User: The target is the chemotaxis protein CheW from Novosphingobium: MSRECIIFEVEGQSFALDIGTIREIRDWSPLTRVPGLPADVVGVTNDHGAILPVIDLSLRLGWNPIADSESHSIIIVQFDDHTCALVVEQIGDLVLIDEDALQPPPELGNSAAAGSALRFIEGLAPFREGMVQLLNIAALTEDCVMHRLHSA

The starting design is an 84-residue minibinder: PETRREERRRMLRLAIKLIKLLRKLGLRGKNFRFRLAKDDDDGDGDFYVKIYPGDEDLSPEERKEYIFTYEELEKFVEELAKRQ

The two are predicted to dock like this:
Amino acid sequence: MSRECIIFEVEGQSFALDIGTIREIRDWSPLTRVPGLPADVVGVTNDHGAILPVIDLSLRLGWNPIADSESHSIIIVQFDDHTCALVVEQIGDLVLIDEDALQPPPELGNSAAAGSALRFIEGLAPFREGMVQLLNIAALTEDCVMHRLHSA
Amino acid sequence: PETRREERRRMLRLAIKLIKLLRKLGLRGKNFRFRLAKDDDDGDGDFYVKIYPGDEDLSPEERKEYIFTYEELEKFVEELAKRQ
């Protein structure tokens, strides 16, 4: 009934990522840029010979881009056959999230951008004095460059 | 099937704990990579955590990989935790 997650920050908001989906954690370093990538894919990185898209999670959620900083991190995540990388600002603690405390994301507003970004959030749960947002890794990894090409 | 998945999760949990300890102690190395290795097979049975620099300007000796089994990593994390 509990899910073990790593907490991290983006734009002052707390996010959670199921530890079972994490393949690698790296300190941020400059990325290889490739023309023609979607706006929220800020570059590519090498994973043992495979080229992975690097997603700016802030941009994907509809916010400002994450600034370049060596204090930031890159998390390589895998779900099923899909692998991608996420840029995040600050890696925090390991926590247990009570699945019974997860609430579905609210359906406020009817903009396509808000609705689209909400598909990347599995749920919200109380955390410290606010809320933590549990990422929907299946949705994030399916919406990578490779998956988007097959869907189109 | 679940046994190998649980081994992978156990190793990754220790690796994340190590990352956080290194950050707390101010020992976080530039461009280090913490990777679960040998997760692509198999019949072998042993999982490893590889810790290696991402900085490509290093000499061959500075690019050395540190490879930990579960027991080695657990011991290393315990020793680091005592330095707080």

Where does it sit?

Reply: A binder strand pairs with the target strand running from Arg23 to Asp27. Beside it, the binder's first helix covers a hydrophobic patch that includes target Ile6, Ile19, Ile25 and Leu94, bordered by acidic residues. The structures are models, and every statement about binding is computed from them rather than measured.

User: What does Lys20Arg do in the binder's helix?

Reply: Predicted affinity is about the same, so the starting design remains the running best. Either positive side chain rests against target Gly92 and forms a salt bridge with Asp93.

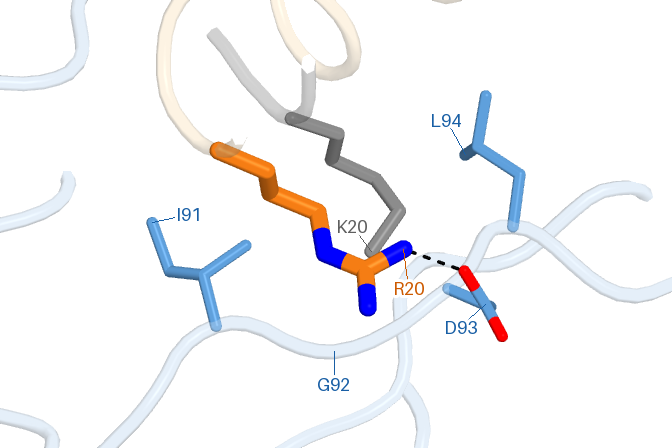
Lys20Arg beside target Gly92 and Asp93, with the old side chain gray, the new one orange and target residues blue. Throughout, dashed lines are the polar contacts of just the one model drawn; the text follows the consensus of the predictions, so the two can differ.

User: And Phe34Lys with Arg35Glu, in the first strand?

Reply: This variant is predicted to bind worse and is dropped. Binder Phe34 originally makes a backbone hydrogen bond with target Ile25, while Arg35 forms salt bridges with target Glu24 and Asp47. Glutamate might repel those acids, but the variant has no reliable modelled placement, and neither swap can be singled out.

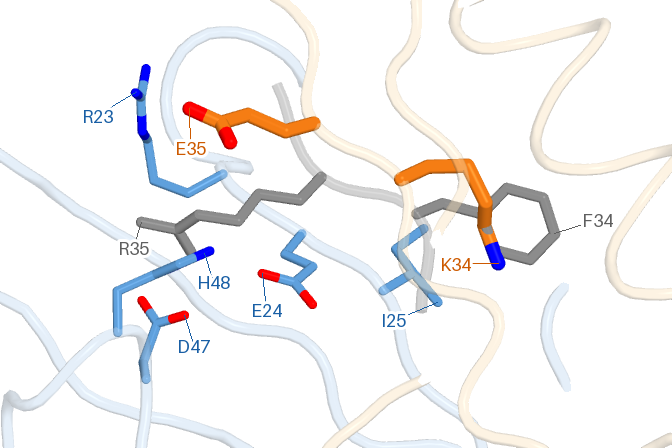
Phe34Lys and Arg35Glu with target Glu24, Ile25 and Asp47.

User: What about Arg33Met with Asp39Glu?

Reply: Predicted binding is essentially unchanged, and neither swap is kept. Binder Arg33 pairs with target Glu24 but lies near the positive target Arg26. Methionine simply rests on Glu24, so losing an attraction and a repulsion may balance out. Binder loop position 39 has no lasting target contact either way.

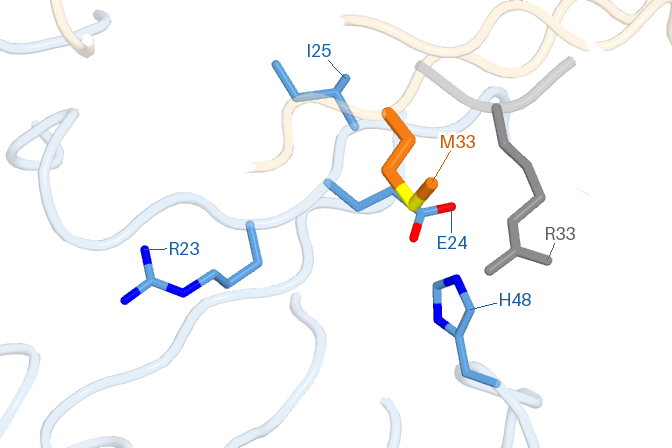
Arg33Met near target Glu24, with the old binder overlaid on the new pose.

User: How does Phe34Leu fare?

Reply: Predicted affinity is lower, so phenylalanine stays. Leucine only grazes target Arg23, Glu24 and Ile25, and the backbone bond to Ile25 disappears. Hydrophobic character alone seems insufficient to seat the strand.

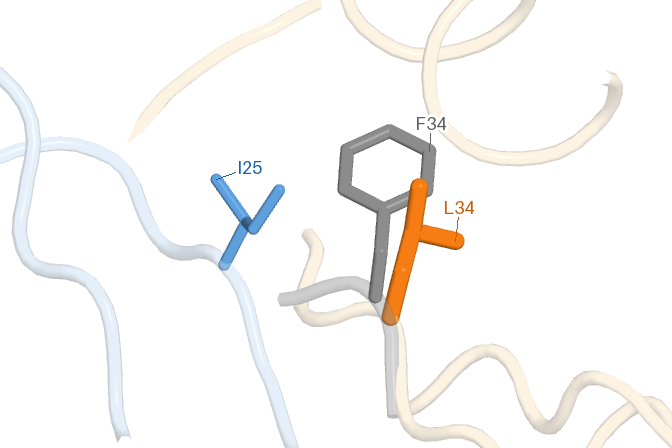
Phe34Leu beside target Ile25.

User: And Arg33Phe?

Reply: It is predicted to bind worse and is set aside. The ring lies against target Arg26, and the salt bridge to target Glu24 goes. Methionine also gives up that bridge without evident cost, so the trouble may be the ring's shape or the loss of Glu24 contact altogether.

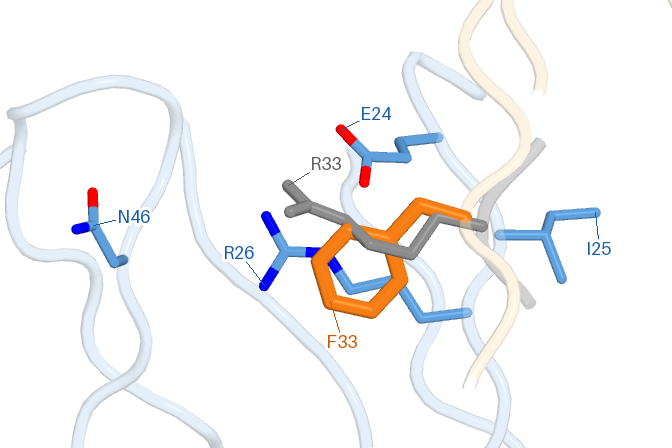
Arg33Phe with target Glu24 and Arg26.

User: What happens with Ile19Tyr in the binder's helix?

Reply: Predicted affinity is far higher, making this the running best. Isoleucine touches target Ile25. Tyrosine keeps that contact, reaches target Arg26 and hydrogen bonds to Asp27 and Ser73. Its ring and hydroxyl appear to suit this boundary between hydrophobic and polar surface. Binder Arg23 also gains a hydrogen bond to the backbone of target Ser71, and binder Phe34 settles against target Ile25.

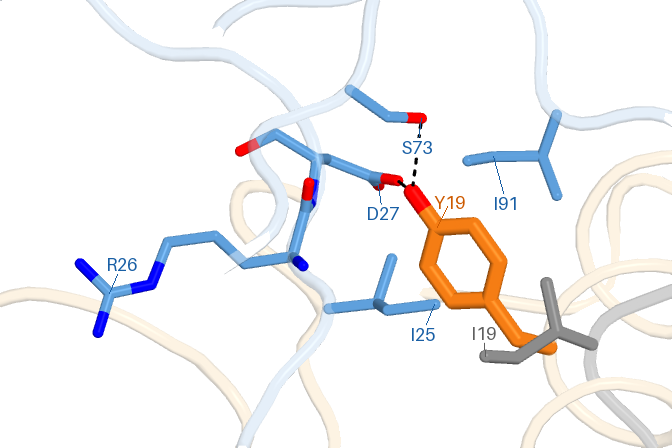
Ile19Tyr among target Ile25, Arg26, Asp27 and Ser73.

User: With Tyr19 in place, what do Arg33Gln and Arg35Ala do?

Reply: The pair lowers predicted affinity and is dropped. The salt bridges to target Glu24 and Asp47 vanish, along with the hydrogen bond to His48, leaving binder Ala35 against Glu24. Backbone bonds to target Ile25 and Asp27 go too, suggesting that one or both arginines help hold the strands together.

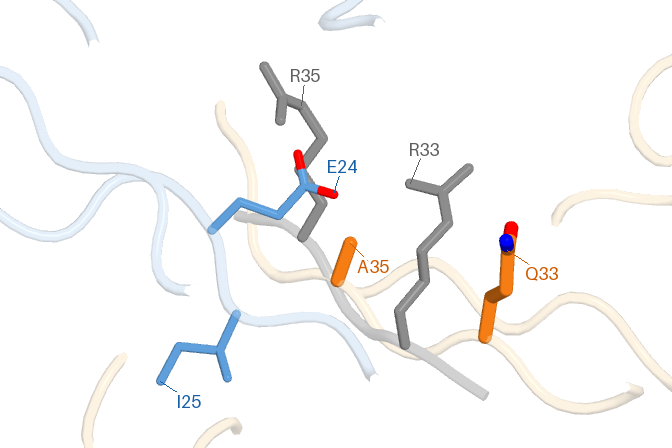
Arg33Gln and Arg35Ala near target Glu24 and Ile25, with the old binder overlaid on the new pose.

User: And Phe34Asn?

Reply: This is predicted to bind worse, so the running best stands. Asparagine merely brushes target Glu24, losing both the packing and the backbone bond with Ile25. A small polar group is probably a poor partner for that isoleucine.

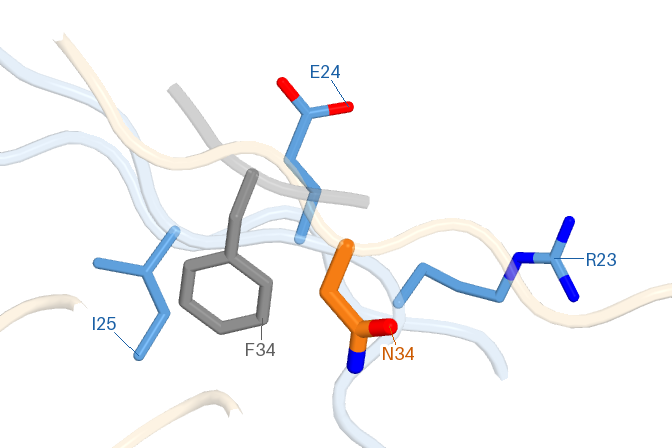
Phe34Asn with target Arg23, Glu24 and Ile25.

User: What about Arg13Met with Arg28Asp?

Reply: Predicted affinity is far lower, and both arginines stay. In the helix, Met13 still touches target Leu94 but loses the salt bridge to Glu4. In the loop, Asp28 replaces a salt bridge to target Asp27 with a nearby like charge. Both changes plausibly hurt against this acidic border.

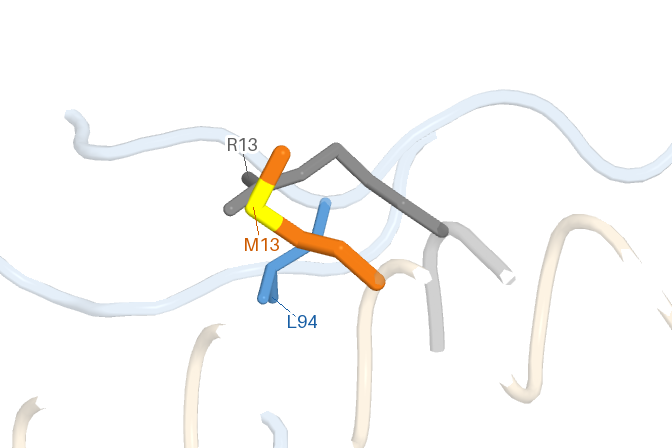
Arg13Met beside target Leu94, with the old binder overlaid on the new pose.

User: How about Phe34Ile with Leu36Val?

Reply: The variant is predicted to bind better and becomes the running best. Ile34 preserves the packing and backbone bond with target Ile25, while Val36 loses a backbone bond to target Arg23. Binder Phe32 now rests on target Asp27, and binder Tyr52 hydrogen bonds to target Glu24. Both new residues are beta-branched, which may favor the strand's shape, but their contributions cannot be separated.

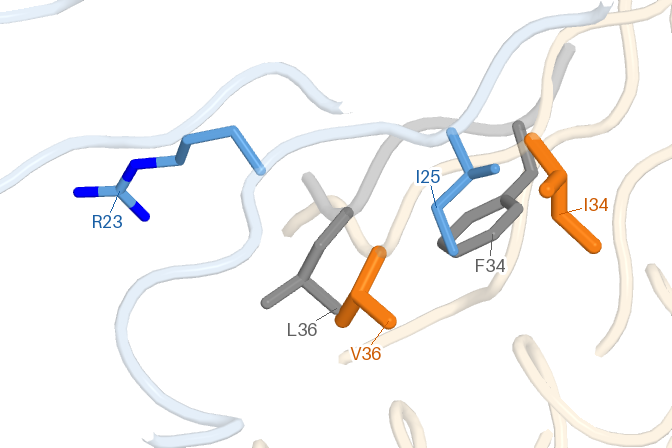
Phe34Ile and Leu36Val with target Arg23 and Ile25.

User: Further along that strand, what do Ala37Arg and Lys38Phe do?

Reply: Together they give lower predicted affinity and are not kept. Neither original residue engages the target consistently. Phe38 now lies against target Arg23, but Arg37 brings positive charge near that same residue, and binder Tyr52 loses its bond to target Glu24.

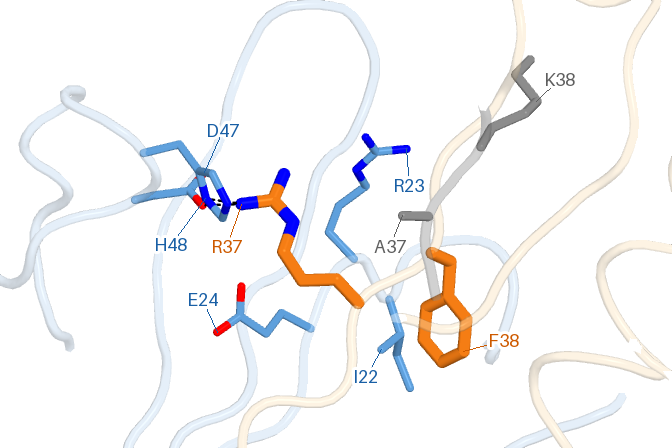
Ala37Arg and Lys38Phe near target Arg23 and Glu24, with the old binder overlaid on the new pose.

User: And Ala37Arg alone?

Reply: It too is predicted to bind worse, so alanine stays. Arg37 makes no persistent target contact here, so direct contacts do not explain the result. The bond from binder Tyr52 to target Glu24 is again missing, which may indicate an indirect effect.

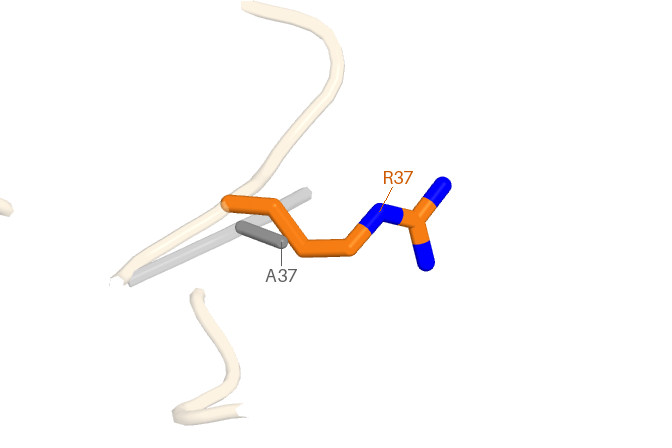
Ala37Arg, with no target residue close enough to draw.

User: What about Asn31Met with Ile34Lys?

Reply: Predicted binding is far worse, and the variant is discarded. Lys34 loses isoleucine's hold on target Ile25, and the binder shifts. Loop residue 31, previously just skimming target Ser29, takes over the packing and backbone bond with Ile25. A charge at position 34 may disrupt the strand pairing, though methionine could also encourage the shift.

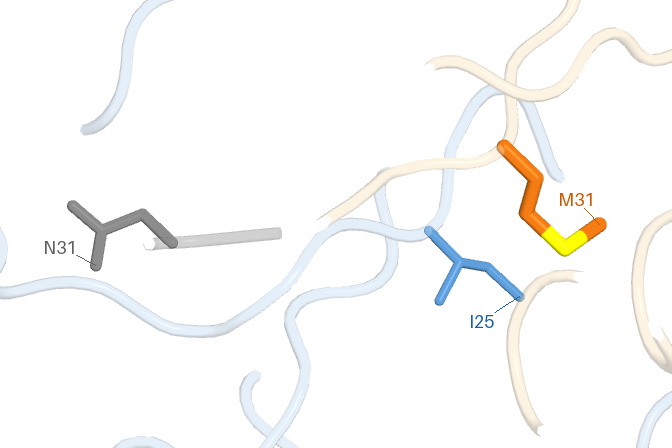
Asn31Met beside target Ile25, with the old binder overlaid on the new pose.

User: And Ile34Leu?

Reply: Predicted affinity is lower, so Ile34 remains. Leucine keeps the backbone bond to target Ile25 but no longer nestles against it. Since leucine trails both phenylalanine and isoleucine, fit against Ile25 is a likelier explanation than beta-branching alone.

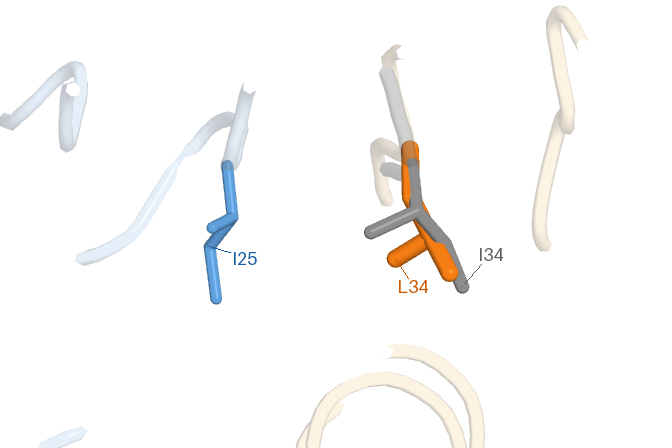
Ile34Leu beside target Ile25.

User: Back in the helix, what do Leu12Arg and Arg13Met do?

Reply: This variant is predicted to bind worse and is dropped. Binder Leu12 covers target Ile19 and Ile22, whereas arginine leaves Ile22 and approaches the positive target Arg23. Met13 touches target Ile19 but gives up Glu4 and Leu94. Repulsion, altered packing and the lost Glu4 salt bridge could all contribute.

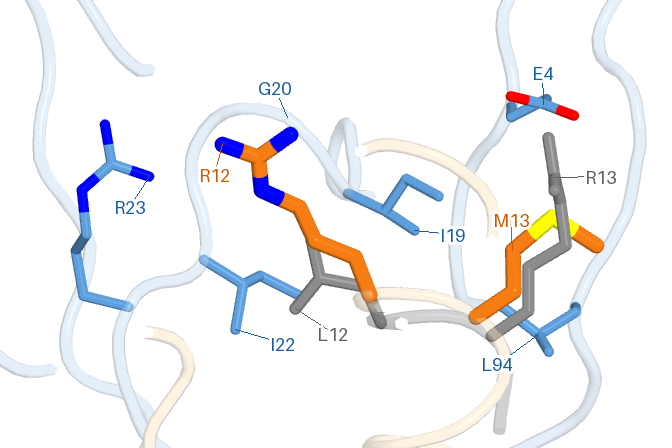
Leu12Arg and Arg13Met among target Glu4, Ile19, Ile22 and Arg23.

User: How about Arg8Lys with Ile16Met?

Reply: Predicted affinity holds about level, leaving the running best unchanged. Lys8 loses arginine's hydrogen bonds to the backbone of target Gly20 and Ile22. Met16 stays on target Ile6 and Leu94 and trades Ile19 for Ile25. These helix swaps may each be tolerated, or may offset one another.

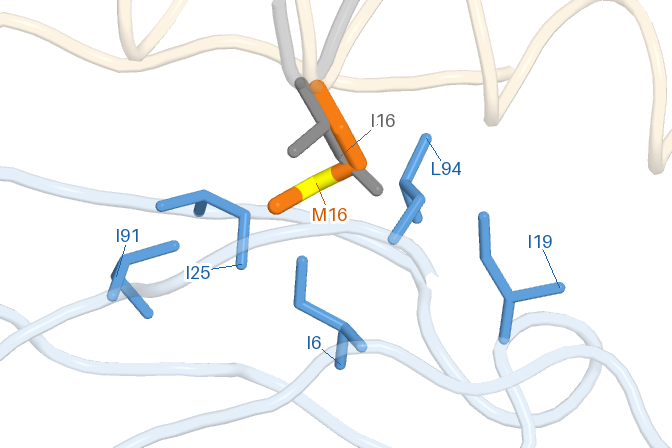
Ile16Met among target Ile6, Ile19, Ile25 and Leu94.

User: Which design is best overall?

Reply: The one carrying Ile19Tyr, Phe34Ile and Leu36Val. It is predicted to bind far better than the start, with a confidently modelled interface.

Its sequence is: PETRREERRRMLRLAIKLYKLLRKLGLRGKNFRIRVAKDDDDGDGDFYVKIYPGDEDLSPEERKEYIFTYEELEKFVEELAKRQ

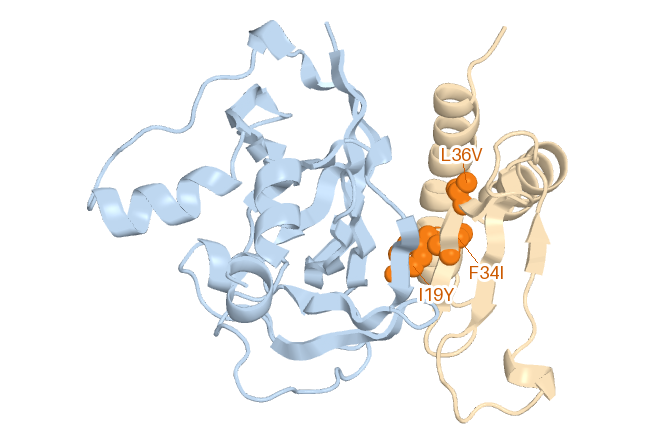
The final complex, with the target pale blue, the binder pale orange and side chains that differ from the start as orange spheres.

User: What does this target want from a binder?

Reply: The predictions favor a strand paired with target Ile25 and Asp27, beside a helix that covers the hydrophobic patch with nonpolar residues at binder positions 12 and 16. The clearest gain is tyrosine at binder position 19, combining packing with hydrogen bonds. Binder position 34 suits a hydrophobic side chain that fits target Ile25: phenylalanine, or isoleucine alongside Val36.

Around that core, the favored design sets binder Arg13, Lys20, Arg28 and Arg35 against target Glu4, Asp93, Asp27 and the Glu24 and Asp47 pair, respectively. Arginine also serves at 20, and the evidence for the other three comes from paired swaps.

On the binder, the predictions argue against leucine or asparagine at 34, phenylalanine at 33 and arginine at 37. Paired swaps also caution against lysine at 34, arginine at 12, and acidic residues facing the target's own acids.